Mutating a nanobody against a bacterial DUF86 domain-containing protein

The target is a bacterial DUF86 domain-containing protein: MIDRELVTRKMVLIAADLSTLEAVARKDRASYLASPTDELVAERLLERMIGRMIDINFHVITEAGQPPPADYYESFIRLSRLGALDHEFATRIAGCAGLRNRIVHEYDEIDPARVHEALQSAVEDIPAYLRRINEYLGQAPG

The starting binder is a nanobody, numbered sequentially along its chain: QVQLVESGGGLVQVGGSLRLSCVVSGSIFDLYIMGWYRQAPGKRREMVADIFSGGGTNYAGSVKGRFTISRDNAKKTSYLQMNNVKPEDTGVYYCRLDSEGDYWGQGTQVTVSS

All structures and outcomes here come from computation, and none from measurement.

The first mutant carries Y32I in CDR1 and F52R in CDR2. The modeled complex suggests that it binds far more loosely than the starting design, which serves as the template. Binder Y32 only grazes target R52, but binder F52 lies against target G51, I54, D55, Y72 and R100. The mutant has no reliable placement on the target. An arginine beside target R100 may be repelled, although either mutation could be responsible.

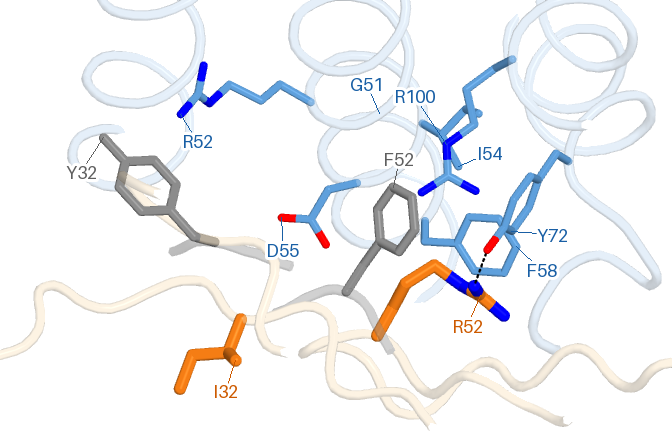
Binder mutations F52R and Y32I near target G51, R52, D55, Y72 and R100, with old side chains in gray, new ones in orange and target residues in blue. In every panel, a dashed line is a polar contact in that particular model; the description keeps to bonds found in a majority of the models.

For F52Y alone, the prediction is that binding goes down. Tyrosine adds just a hydroxyl to the ring, yet the model no longer settles on a binding pose. The site around target G51 and I54 may lack the room or the hydrogen-bond partner that this hydroxyl needs.

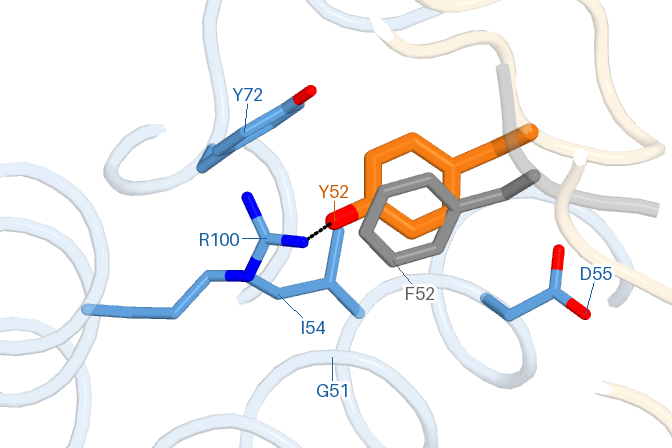
Binder mutation F52Y among target G51, I54, D55, Y72 and R100.

The predicted outcome of F52N with G54S is a gain in binding. Binder N52 gives up the ring's broad contacts and rests against target D55 and F58, while binder S54 leans on target F58, which the glycine only brushed. Small polar side chains may fit this helical surface better, though neither mutation can be credited alone. This mutant becomes the template.

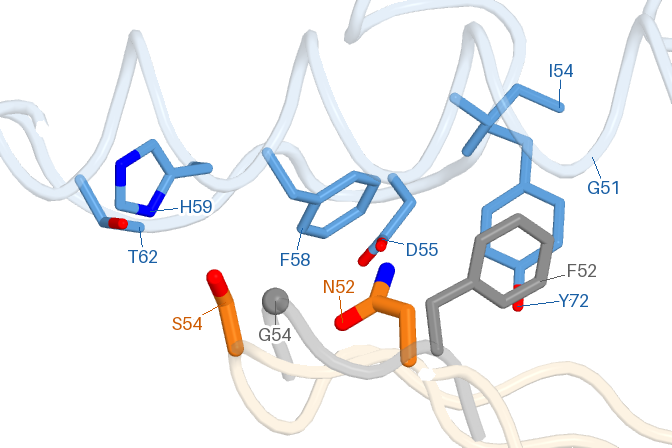
Binder mutations F52N and G54S near target D55, F58 and Y72.

In the presence of G101R, in CDR3, modeled binding appears diminished. The glycine has no lasting contact with the target, and the arginine only skims target R48. It may bring unwelcome positive charge or restrict the loop's backbone.

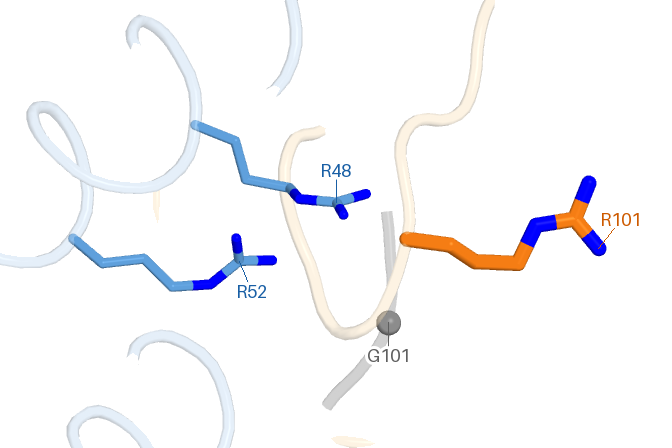
Binder mutation G101R near target R48 and R52.

The model suggests that I33G with Y59R loosens binding. Binder I33 covers target G51, and glycine loses that contact, while binder position 59 scarcely reaches target H105 with either side chain. A new hydrogen bond from binder S53 to target K10 and contact between binder E100 and target L13 do not make up the difference. Lost hydrophobic packing is a plausible cause, but Y59R may contribute.

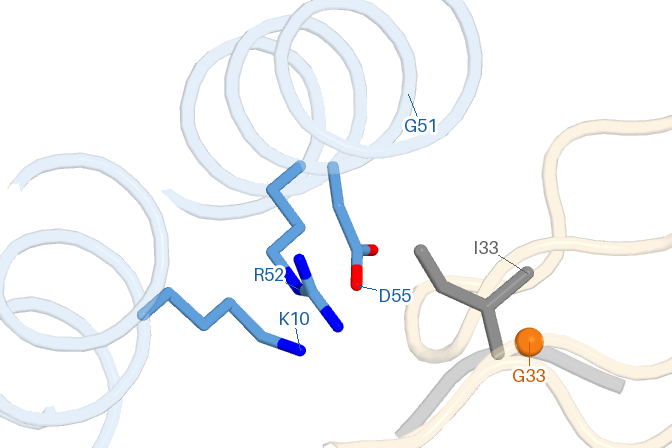
Binder mutation I33G near target K10, G51, R52 and D55.

For D98Y, in CDR3, the computed call is that binding is sharply down. In this template binder D98 makes only glancing contact with target R48 and R52, and the mutant cannot be placed with confidence. Negative charge may be useful near these arginines, but such faint contacts do not explain so large a loss.

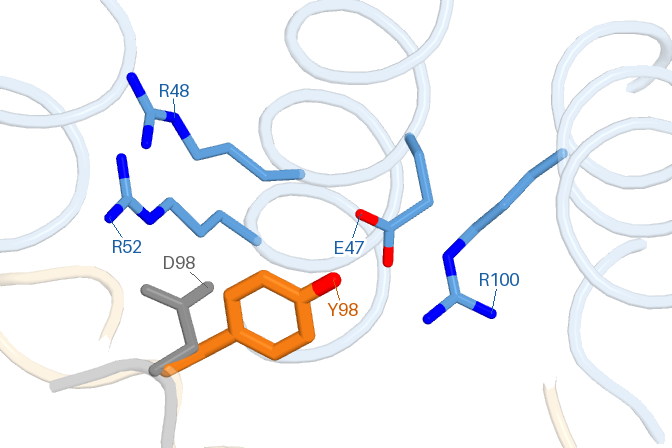
Binder mutation D98Y, overlaid on the template's pose, near target E47, R48, R52 and R100.

The expected outcome of R96G is a large loss of binding. Binder R96, in CDR3, forms a salt bridge with target E47. Glycine has neither the charge nor the reach to do so, and the mutant finds no convincing pose, which suggests that this pairing helps anchor the nanobody.

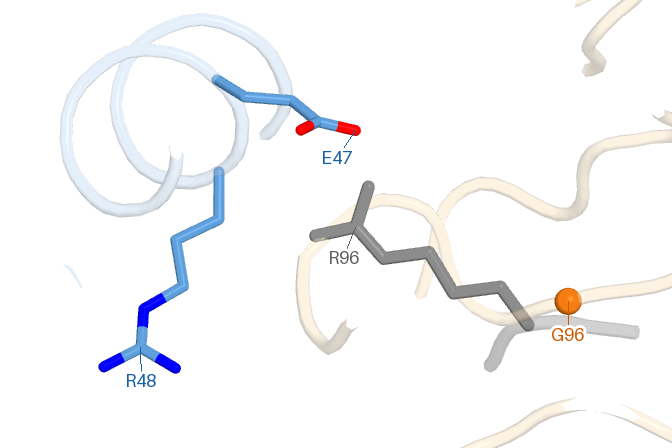
Binder mutation R96G near target E47 and R48.

With Y32E, predicted binding appears greatly enhanced. The tyrosine hardly meets target K10, whereas glutamate forms salt bridges with target K10 and R52 and lies against the latter. Farther away, binder framework residue R44 gains a salt bridge with target E109, while binder D102 loses its own with target R44. The likely source of the gain is that an underused aromatic ring gives way to a charge that complements a basic patch. E32 joins the template.

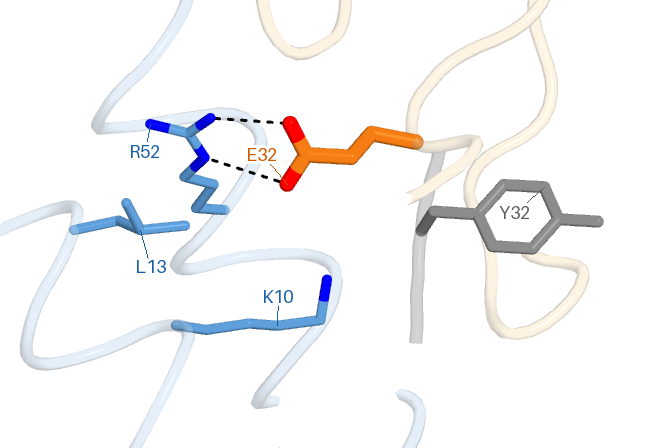
Binder mutation Y32E near target K10, L13 and R52.

The modeled complex suggests that F29W with N58R greatly loosens binding. In the template, binder F29 rests on target R9, and binder N58 sits against target Y72 while hydrogen bonding to target N101. The mutant's pose is uncertain. Both replacements are larger, and arginine might also be repelled by target R100, but their effects cannot be separated.

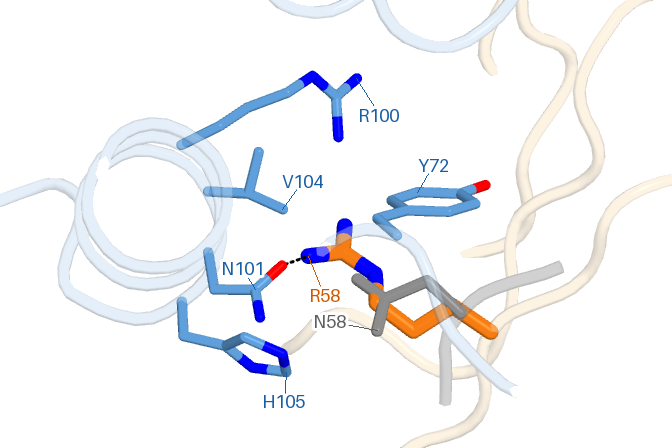
Binder mutation N58R near target Y72, R100, N101 and H105.

For D30G, in CDR1, the prediction is that binding is down. The aspartate's salt bridge with target R9 disappears, leaving a glycine that just brushes target L6. The nanobody shifts and picks up contacts with target F58, V104 and H105, but loses the salt bridges from binder E32 to target R52 and from binder R44 to target E109. D30 thus seems to help hold the orientation in which other charges meet.

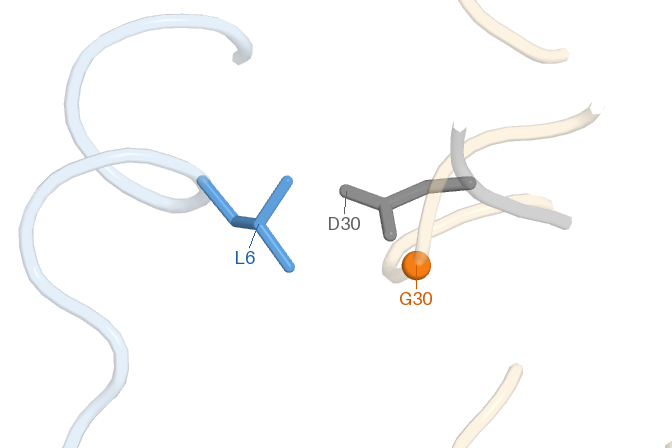
Binder mutation D30G near target L6, with the template overlaid on the mutant's pose.

The computed outcome of D50F with N58M, both in CDR2, is a large loss of binding. Binder D50 hydrogen bonds to target Y72 and pairs with the charge of target R100, alongside the bond from binder N58 to target N101. No dependable pose emerges for the mutant, probably because hydrophobic side chains cannot maintain this polar network.

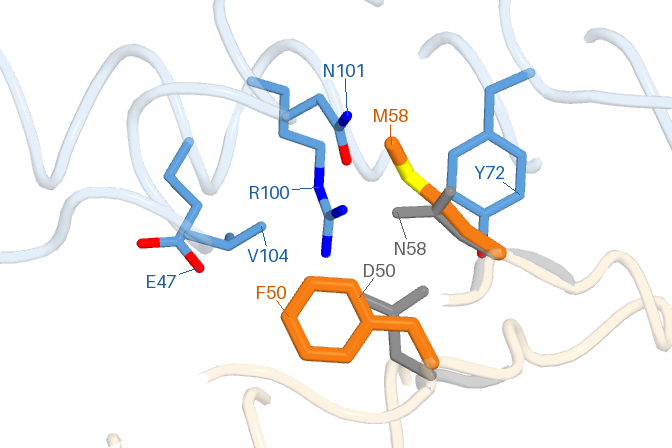
Binder mutations N58M and D50F, overlaid on the template's pose, near target Y72, R100 and N101.

In the presence of R96H, modeled binding appears greatly diminished. The salt bridge with target E47 dwindles to a faint touch. Histidine is shorter than arginine and mostly uncharged at neutral pH. Together with R96G, this points to a need for a long, positive side chain here, even with target R44 close by.

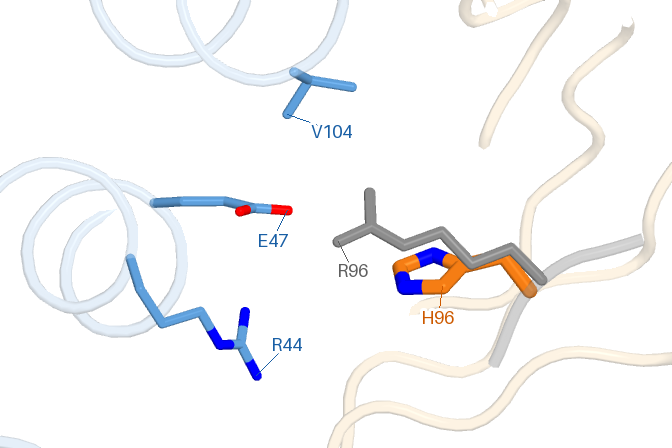
Binder mutation R96H near target R44, E47 and V104.

The model suggests that S54N with T57N leaves binding about the same. Binder S54 hydrogen bonds to target D55 in this template, and asparagine gives that up while keeping contact with target F58 and reaching target H59. Binder position 57 stays at the fringe of target Y72. Binder D30 gains a salt bridge with target K10, and binder R44 meets target D108, so gains may offset losses. The template is unchanged.

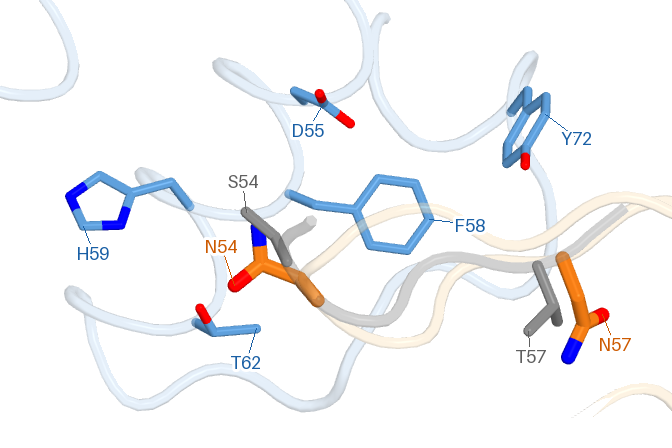
Binder mutations S54N and T57N near target D55, F58, H59 and Y72.

For E32Y with G56K, predicted binding is far down. Restoring tyrosine removes the salt bridges with target K10 and R52. In CDR2, lysine trades the glycine's backbone hydrogen bond to target Y72 for contact with target F58 and a bond to the backbone of target A70. The pose moves, bringing binder L31 against target L6 and K10 but breaking the salt bridges to target R9 and E109. Given the result for Y32E, the reversal could account for much of the loss, leaving the effect of G56K unclear.

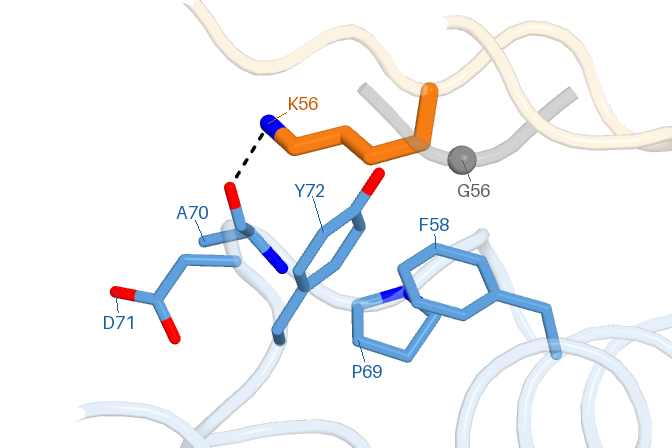
Binder mutation G56K near target F58, A70 and Y72.

The predicted outcome of S54R with D102Y is a large loss of binding. Binder S54 fits closely against target D55 and F58, whereas binder D102, in CDR3, only grazes target R44. The mutant has no trustworthy pose. Arginine may be too bulky for a site that accepts serine or asparagine, although D102Y also removes a negative charge near a basic surface.

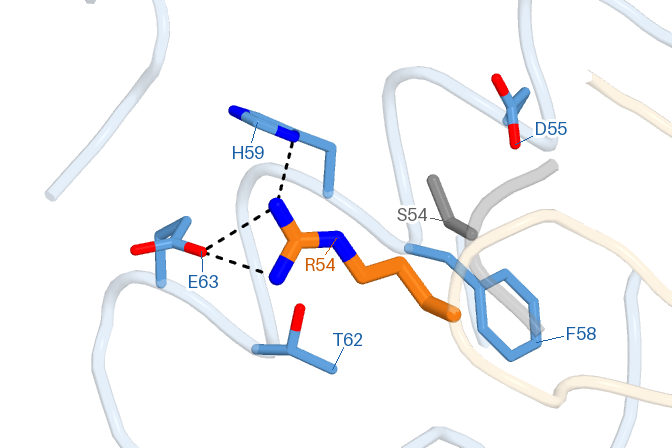
Binder mutation S54R near target D55, F58, H59 and E63.

With F29Q and D98W, modeled binding appears enhanced. Binder D98 here forms a salt bridge with target R44 but sits near the like charge of target E47. Tryptophan instead lies across target R44, E47 and R48 and hydrogen bonds to the backbone of target R44. Binder Q29 keeps little of the phenylalanine's contact with target R9, and binder S53 loses its hydrogen bonds to target D55. The contacts point toward W98, without isolating it. Since D98Y fares badly on an earlier template, the indole's particular shape or the surrounding sequence may matter more than aromatic character. Both mutations enter the template.

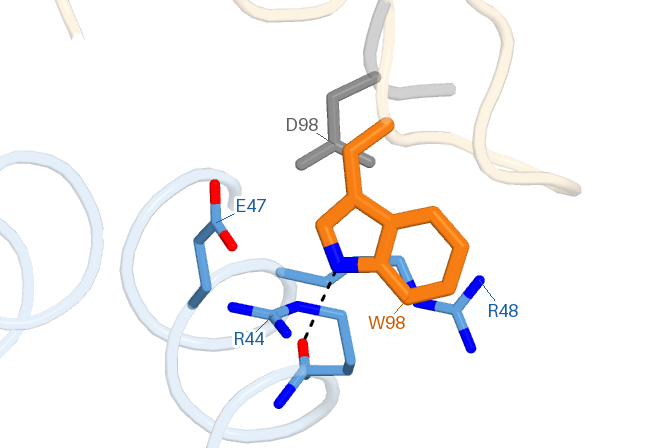
Binder mutation D98W near target R44, E47 and R48.

The modeled complex suggests that D30S with W98D loosens binding. Serine loses the aspartate's contact with target L6 and its salt bridge with target R9. Binder D98 recovers its bridge with target R44, at the cost of the tryptophan's packing and of facing target E47 again. The salt bridge from binder R44 to target E109 also goes. Earlier mutants make either mutation a plausible cause.

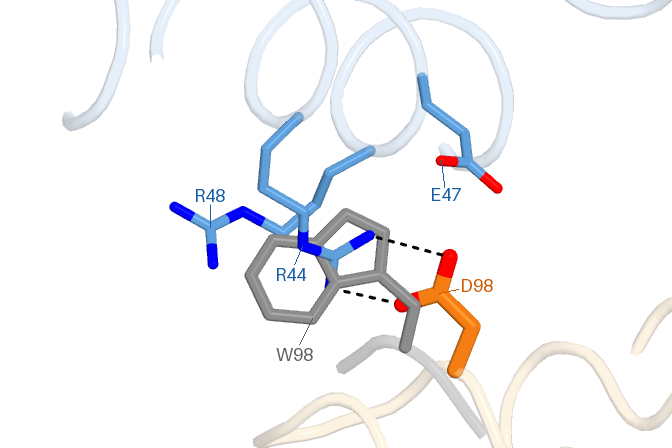
Binder mutation W98D near target R44, E47 and R48.

For D50Q with N52M, the computed call is that binding is sharply down. Glutamine hydrogen bonds to target E47 and R100 but gives up the salt bridge with R100 and the bond to target Y72. Methionine occupies much of the original phenylalanine's site, against target G51, I54, D55 and Y72. Binder S53 and S54 gain hydrogen bonds to target D55, while binder I33 and G56 lose their hold on target G51 and Y72, respectively. The added contacts apparently cannot repay the lost charge and the rearrangement, and the template stays as it is.

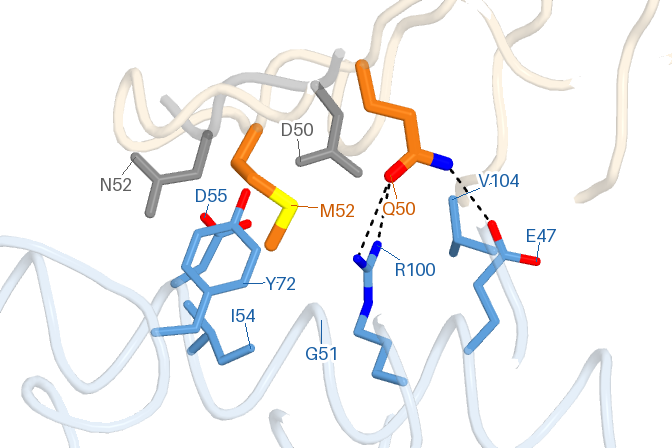
Binder mutations N52M and D50Q near target E47, G51, D55, Y72 and R100.

The best design carries F29Q, Y32E, F52N, G54S and D98W. Its interface is modeled with confidence, and it is predicted to bind far better than the start: QVQLVESGGGLVQVGGSLRLSCVVSGSIQDLEIMGWYRQAPGKRREMVADINSSGGTNYAGSVKGRFTISRDNAKKTSYLQMNNVKPEDTGVYYCRLWSEGDYWGQGTQVTVSS

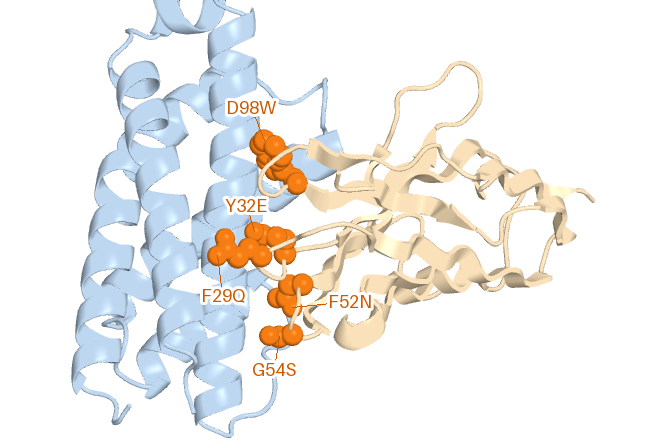
The final complex, with the target in pale blue, the binder in pale orange and side chains that differ from the start as orange spheres.

Against this target, the predictions chiefly favor well-placed complementary charges. The binder does best with acidic side chains at position 30 for target R9, at 32 for target K10 and R52, and at 50 for target R100, and with arginine at 96 for target E47. Single mutations support the choices at 30, 32 and 96, while the evidence at 50 comes from paired ones. Binder R44 adds salt bridges with target D108 and E109.

Around these charges, the predictions favor compact residues in CDR2: binder N52 and S54 against target F58, G56 beside target Y72, and N58 at target Y72 and N101. Hydrophobic packing comes from binder I33 over target G51, M47 against target V104 and H105, and W98 along the target helix bearing R44, E47 and R48. The predictions argue against stripping the charges at binder positions 30, 32, 50 and 96, and against tyrosine at 52 or 98 in the templates tested. They also discourage extra positive charge in the binding loops, since every mutant that adds arginine or lysine there is predicted to bind less well, although most carry another mutation too.